Q: What is the target, and where is the site?

A: It is TusB, a sulfurtransferase complex subunit from Halieaceae. The site spans helices, strands and loops, mixing alanines and prolines with acidic side chains.

Q: The target sequence is: MILHMLSASPRNAAFADCLRVAGDDDVLVLLGDAVYAAVPGSEGAQAIAARPLQVYVLASDAAAAGINDRLPPDCLLDMDGLVTLSETCPRQMAWY

The starting binder, a nanobody, is: EVQLVESGGGLVQAGGSLRLSCVASGIIFGKNRNAWYRQPPGNERDWVATIRYGWIFYADSVKGRFTVSRDNAKNTLYLQMNSLEPEDTATYYCWDSSPRIWGQGTLVTVSS

Co-folded model of the target and the binder:
């Protein structure tokens, strides 16, 4: 189980690379520019929806982007939650 | 014990309909991320549909023909499949994100 921390936008090759490398049942956290891909109908949203993995969005980054109202409430993860998640995953990868 | 059990598969003629069910035990679906996948004979598993809260996504190949839904009172995920074609022949699996778990699958065979 790998924690993938994705901050690249859907137009960045790192976005597609992350989704290609992610194994089934890995965990994906969207940060920075990647938070927009959590919005239904947005660029990248379909590609994420196709993957059998848990998906979260860093709440502070979603709030800074002004999109909290457009996201499922259960996907929002605060910094304490992210730290807890990172401590339970054996490996982590950053994609930017 | 946590289980997802699919049912409703079978043999159906092209143009027909089937409704698949996935009943969860040991967990409550709630507002989890749930999905349907299918594996055609001799091929890789393909994504069909995803539901999370009220947001729903479909693969282009099934959009307009298939409908995913969830009945939280029955702890059941459904896939309504209409206008079935031979290319829809596959074993269909349900998936839940928390815990990350798969069902054992239900076979759908669409004859011409």
């Amino acid at each position: 189980m790998i924690l993938h921390m994705l901050s690249a936008s859907p137009r960045n090759a790192a976005f597609a690379d992350c989704l290609r490398v992610a194994g089934d049942d890995d965990v994906l956290v969207l940060l920075g520019d990647a938070v927009y891909a959590a919005v239904p109908g947005s660029e990248g949203a379909q590609a994420i929806a196709a993957r059998p993995l848990q998906v979260y969005v860093l709440a502070s980054d979603a709030a800074a982007a002004g999109i909290n109202d457009r996201l499922p409430p259960d996907c929002l993860l605060d910094m304490d939650g992210l730290v807890t998640l990172s401590e339970t995953c054996p490996r982590q990868m950053a994609w930017y | 014990e946590v289980q997802l059990v699919e049912s409703g598969g079978g043999l159906v003629q092209a143009g027909g309909s089937l409704r698949l069910s996935c009943v969860a035990s040991g967990i409550i679906f709630g507002k989890n991320r749930n999905a349907w996948y299918r594996q055609p004979p001799g091929n890789e598993r393909d994504w069909v549909a995803t539901i999370r809260y009220g947001w729903i996504f479909y693969a282009d190949s099934v959009k307009g023909r298939f409908t995913v839904s969830r009945d939280n009172a029955k702890n059941t995920l459904y896939l309504q499949m209409n206008s079935l074609e031979p290319e829809d022949t596959a074993t269909y699996y349900c998936w839940d994100s928390s815990p990350r778990i798969w069902g054992q699958g239900t076979l759908v065979t669409v004859s011409s």

How should I read the steps?

A: All structures and outcomes here come from computational predictions assessed at the interface, not from measurements. Each step edits the current lead, initially the starting binder, and is compared with it. Numbering is sequential along each chain, not by an antibody scheme.

Q: What happens with tyrosine 53 to phenylalanine, alanine 59 to glutamate and serine 97 to isoleucine?

A: The variant ranks far lower. In the current lead, Tyr53 rests against the target's Pro73, Ala59 grazes its Gln46, and Ser97 hydrogen-bonds to its Gln54. The edits remove hydroxyls and add a charge, but no reliable pose emerges to show which matters.

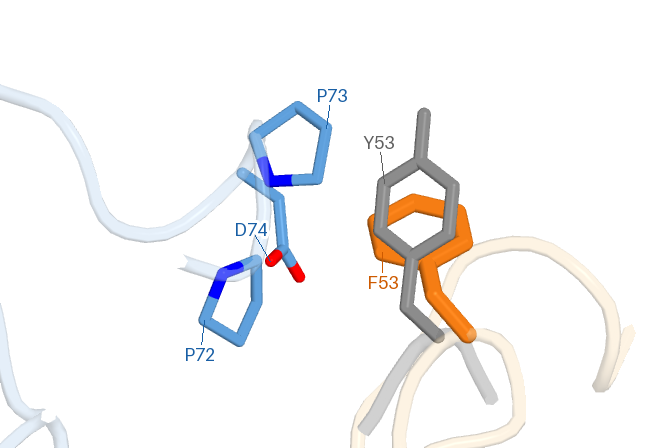
Tyrosine 53 to phenylalanine near target Pro73, with the old side chain gray, the new one orange and target residues blue. The close-ups each come from a single predicted structure, whose polar contacts are dashed; the text follows the consensus of the predictions, so the two can differ.

Q: And tryptophan 95 to leucine with arginine 100 to tyrosine?

A: That pair is predicted to bind far more weakly. In CDR3, Trp95 lies against the target's Pro52 and Leu53, and both original residues hydrogen-bond to its Asp25. Losing a broad ring and a positive charge beside an acidic loop may explain it, though the variant's placement is uncertain.

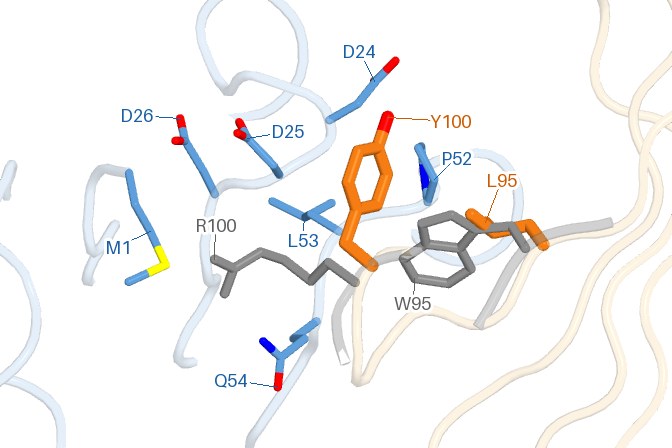
Tryptophan 95 to leucine and arginine 100 to tyrosine, near target Asp25 and Pro52.

Q: What about threonine 50 to alanine, serine 97 to histidine and serine 98 to valine?

A: This comes out far behind in the prediction. Alanine cannot keep Thr50's side-chain hydrogen bond to the target's Ala49 backbone, and both serines give way to bulkier residues near its Gln54. Without a dependable pose, the cause stays open.

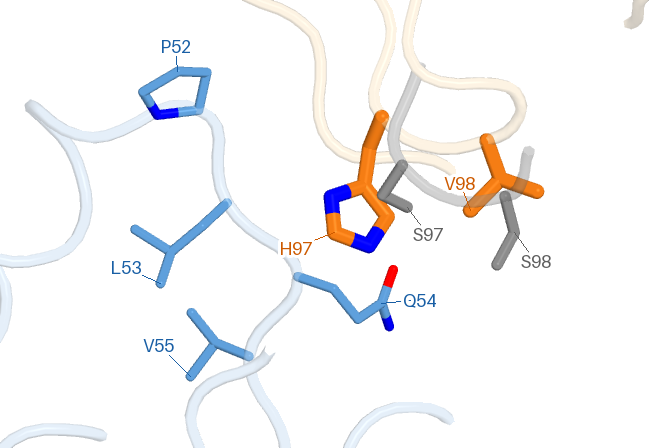
Serine 97 to histidine and serine 98 to valine, near target Gln54.

Q: Serine 97 to valine with serine 98 to tyrosine?

A: It ranks lower. Val97 touches the target's Gln54 without serine's hydrogen bond, and Tyr98 finds no lasting partner. The binder's Arg33, Trp47 and Arg52 also lose bonds to the target backbone, which may outweigh a new bond from Tyr53 to target Asp74.

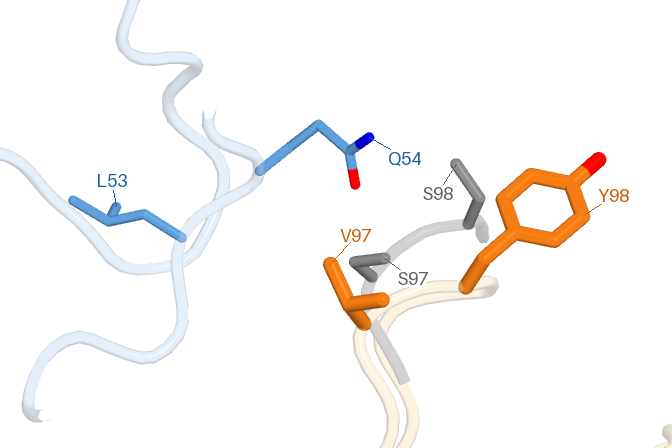
Serine 97 to valine and serine 98 to tyrosine, beside target Leu53 and Gln54.

Q: In CDR2, what of tryptophan 55 to phenylalanine, phenylalanine 57 to asparagine and tyrosine 58 to phenylalanine?

A: Together they are predicted to diminish binding. The smaller Phe55 no longer reaches target Pro72, and Asn57 leaves target Pro40, suggesting poorer cover of these nonpolar rings. Phe58 keeps its backbone bond to target Gln46, but the binder's Arg52 loses its salt bridge to target Asp74.

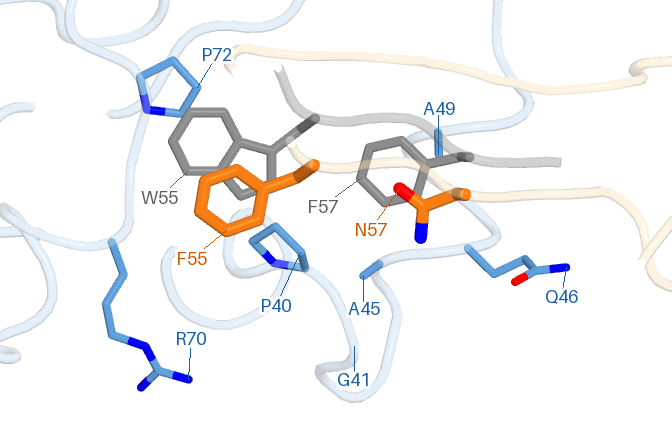
Tryptophan 55 to phenylalanine and phenylalanine 57 to asparagine, near target Pro40 and Pro72.

Q: How do tryptophan 55 to threonine, serine 97 to glycine and arginine 100 to asparagine fare?

A: They come out behind in the prediction. Thr55 keeps target Pro40 but loses Pro72, and Gly97 gives up the bond to target Gln54. The shorter, neutral Asn100 bonds to the target's Asp24 backbone in place of arginine's contacts with Met1 and Asp25.

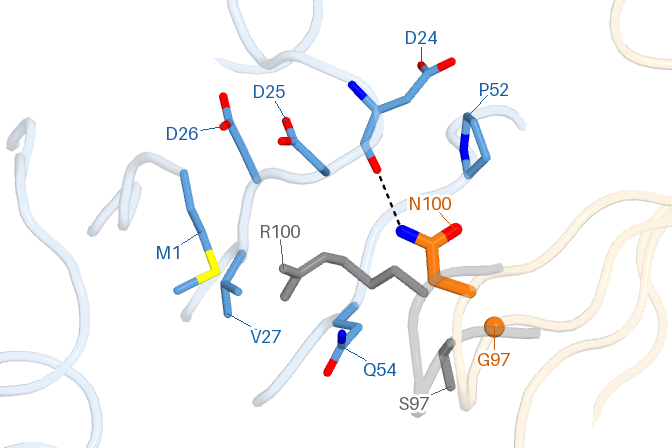
Serine 97 to glycine and arginine 100 to asparagine, near target Asp24, Asp25 and Gln54.

Q: And tryptophan 55 to arginine, phenylalanine 57 to lysine and tyrosine 58 to histidine?

A: The design ranks far lower. The rings of Trp55 and Phe57 cover the target's Pro40, Ala49 and Pro72, a nonpolar surface that probably suits charged replacements poorly. The variant cannot be placed reliably enough to confirm that.

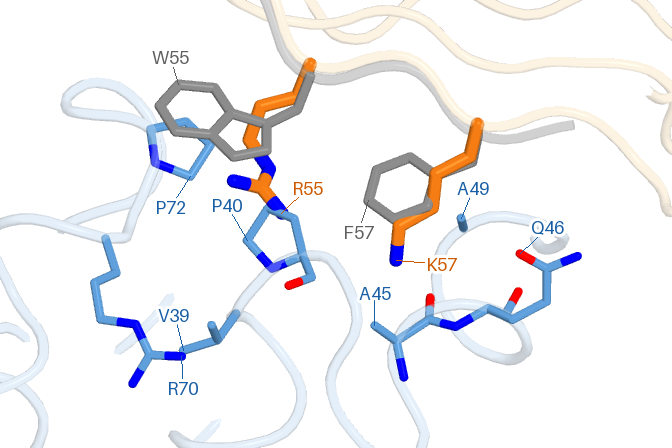
Tryptophan 55 to arginine and phenylalanine 57 to lysine, laid onto the earlier design's pose near target Pro40 and Ala49.

Q: What about threonine 50 to lysine, tyrosine 58 to asparagine and serine 98 to isoleucine?

A: Predicted binding is far weaker. The compact Thr50 sits against target Ala49, where a long lysine may not fit. Tyr58 bonds through its backbone to target Gln46, and Ser98 only brushes target Gln54. No trustworthy pose shows what their replacements do.

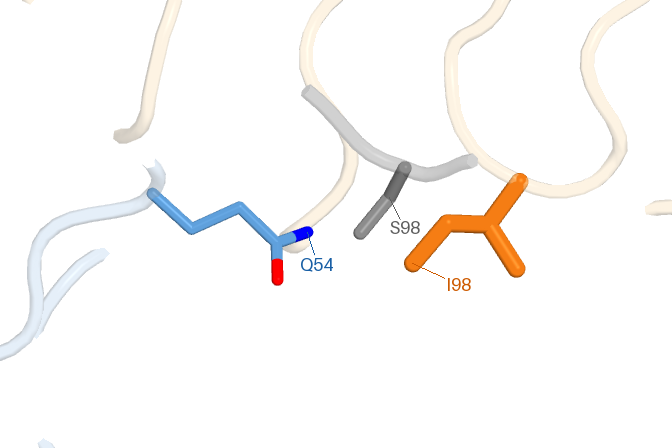
Serine 98 to isoleucine, beside target Gln54.

Q: Lysine 31 to glutamate with phenylalanine 57 to tyrosine?

A: This ranks higher and becomes the current lead. Tyr57 stays against target Ala49, trades Pro40 for Ala45 and Gln46, and hydrogen-bonds to the target's Gly41 backbone, plausibly through its added hydroxyl. In CDR1, Lys31 only skims target Asp74 and Glu31 has no stable contact, though its contribution cannot be excluded.

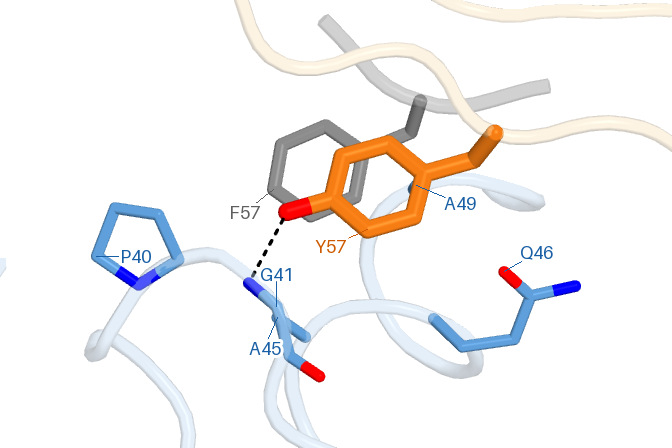
Phenylalanine 57 to tyrosine, among target Gly41, Ala45, Gln46 and Ala49.

Q: What follows from arginine 52 to glycine with tyrosine 57 to aspartate?

A: The pair is predicted to bind more weakly. Gly52 loses arginine's contact with target Pro72 and salt bridge to Asp74. Asp57 retains only target Gln46, so both edits strip away contact surface.

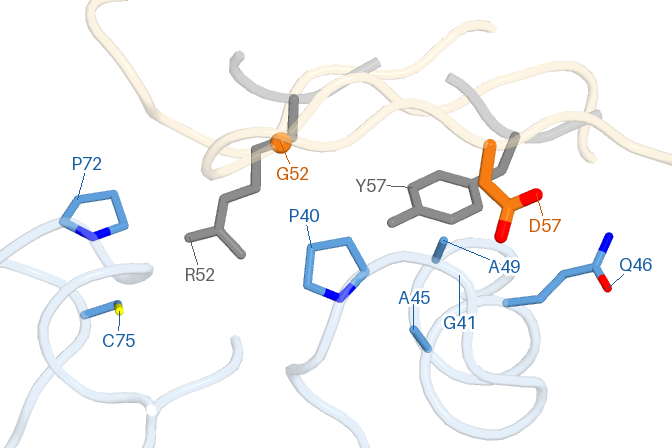
Arginine 52 to glycine and tyrosine 57 to aspartate, near target Gly41, Gln46 and Pro72.

Q: And arginine 52 to leucine with serine 98 to histidine?

A: They come out ahead in the prediction, and both carry forward. Leu52 keeps contact with target Pro72 without the salt bridge, suggesting that nonpolar bulk can suffice here. Where serine had no steady partner, His98 lies against the target's Gln54 and Tyr56 and hydrogen-bonds to the latter.

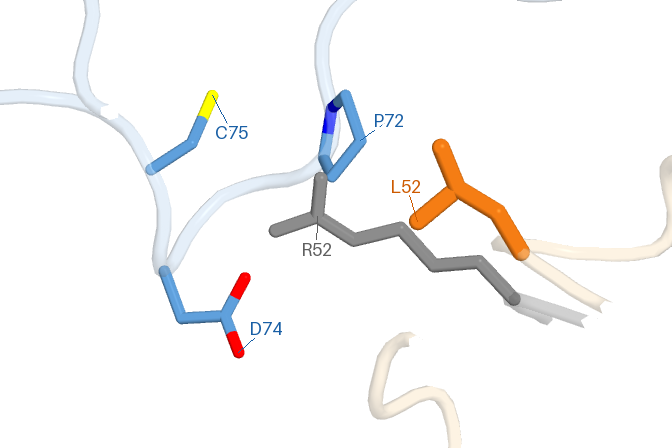
Arginine 52 to leucine, near target Pro72, Asp74 and Cys75.

Q: How about tyrosine 53 to isoleucine with serine 97 to glycine?

A: It ranks about the same, so the current lead stays. Ile53 keeps target Pro72 and exchanges Pro73 for Pro40 and Leu71. Gly97 loses a backbone bond to target Gln54, while His98 gains target Cys75. These shifts may cancel.

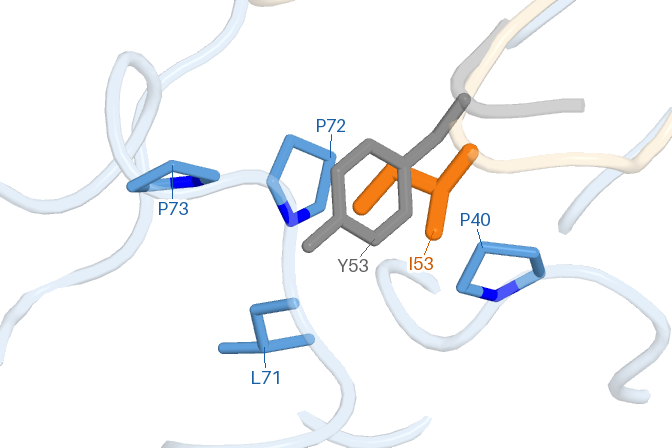
Tyrosine 53 to isoleucine, near target Pro40, Leu71, Pro72 and Pro73.

Q: What if asparagine 32 to phenylalanine accompanies tyrosine 53 to isoleucine?

A: Predicted binding is essentially unchanged, and neither edit is kept. Phe32 rests on target Asp74 and bonds to it through the backbone, where asparagine hardly reached. Ile53, however, loses most of tyrosine's contact with the target's Pro72 and Pro73.

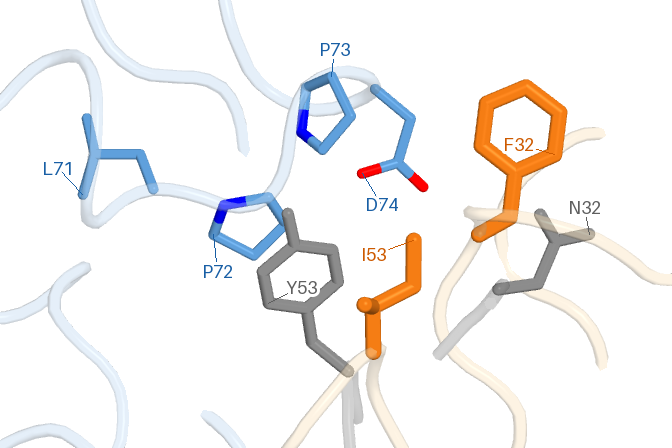
Asparagine 32 to phenylalanine and tyrosine 53 to isoleucine, near target Pro73 and Asp74.

Q: And glycine 30 to serine, asparagine 32 to phenylalanine and tryptophan 55 to threonine?

A: This design is predicted to bind more tightly and becomes the current lead. Phe32 now settles among the target's nonpolar Ala38, Val55, Pro72 and Cys75. Ser30 and the Glu31 backbone form new hydrogen bonds to target Asp74, while Thr55 keeps target Pro40 but loses Gly41. Since Phe32 sits differently in the previous step, its fit probably depends on its neighbours.

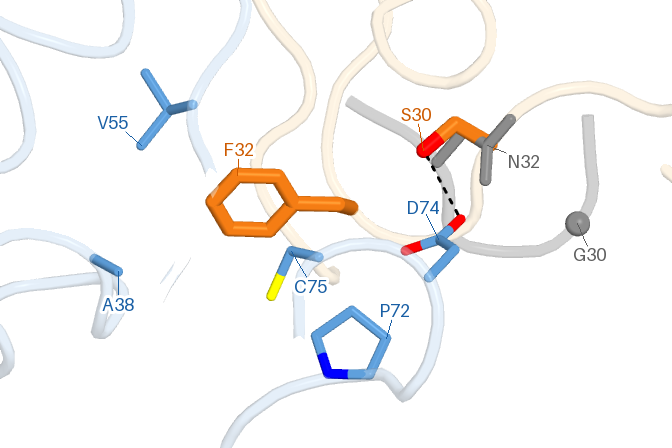
Glycine 30 to serine and asparagine 32 to phenylalanine near target Ala38, Val55 and Asp74, with the old binder laid onto the new pose.

Q: What about phenylalanine 32 to valine with leucine 52 to isoleucine?

A: That ranks lower. Val32 leaves the nonpolar patch for target Asp74, and the binder's Ser30 and Glu31 lose their bonds to that aspartate. Ile52 touches target Ala49 where leucine now touches Pro40. Valine may be too short for the patch, though the edits are not separated.

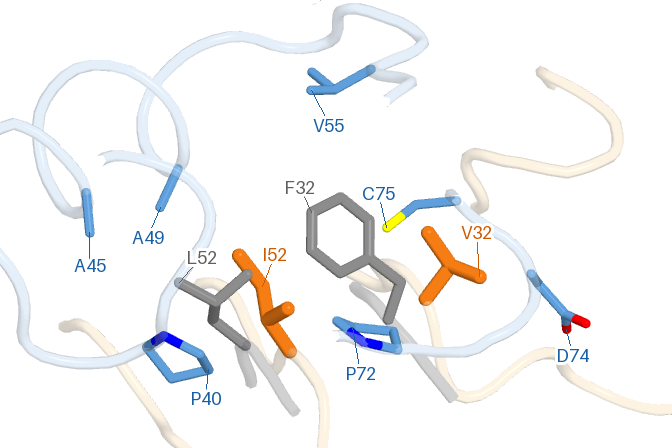
Phenylalanine 32 to valine and leucine 52 to isoleucine, near target Pro40, Ala49, Val55 and Asp74.

Q: Glutamate 31 to isoleucine with arginine 100 to glutamine?

A: These are predicted to diminish binding greatly. Ile31 loses the backbone bond to target Asp74 and scarcely meets Pro72. Arg100 bonds to the backbone of the target's Asp24, Asp25 and Asp26; neutral Gln100 keeps only Asp24 among these, adding a bond to target Gln54. Positive charge may suit that acidic loop, but either edit could be responsible.

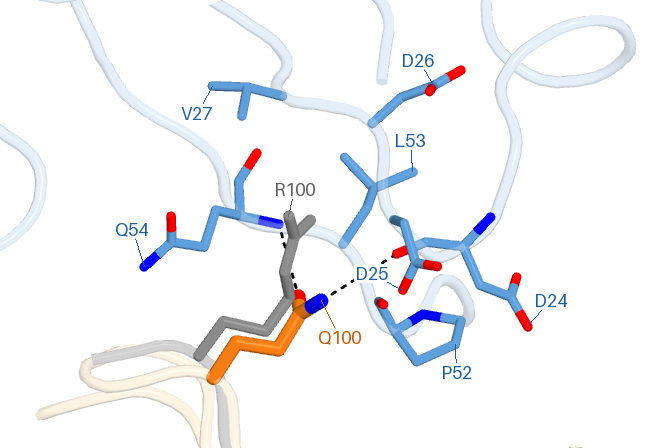
Arginine 100 to glutamine, beside target Asp24, Asp25, Asp26 and Gln54.

Q: Which design is best overall?

A: The current lead, carrying Ser30, Glu31, Phe32, Leu52, Thr55, Tyr57 and His98. It ranks far higher than the start, with a confidently predicted interface.

Its sequence is: EVQLVESGGGLVQAGGSLRLSCVASGIIFSEFRNAWYRQPPGNERDWVATILYGTIYYADSVKGRFTVSRDNAKNTLYLQMNSLEPEDTATYYCWDSHPRIWGQGTLVTVSS

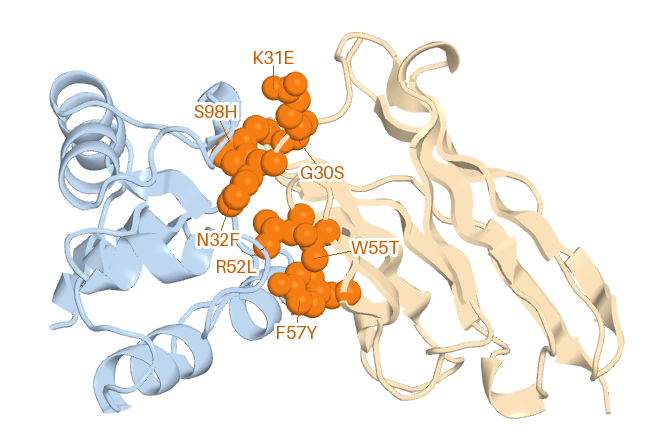
The final complex, with the target pale blue, the binder pale orange and side chains that differ from the start as orange spheres.

Q: What does this target want from a binder?

A: The predictions favor covering its nonpolar patches while hydrogen-bonding to its exposed backbone, although grouped edits leave individual roles inferred. On the binder, that means a large hydrophobic ring at 32, a small polar partner for target Asp74 at 30, nonpolar bulk at 52, tyrosine at 57 and histidine at 98.

They also favor keeping the binder's Thr50 against target Ala49, Trp95 over target Pro52 and Arg100 at the acidic loop. The unedited binder residues Arg33, Tyr37, Arg45, Trp47 and Trp102 supply further backbone bonds, packing and a salt bridge. Positions 53 and 55 appear more flexible, depending on context. The predictions disfavor combinations that put charges at 55 or 57, remove the ring at 57, shrink Phe32, enlarge Ser97, or replace Thr50, Trp95 or Arg100.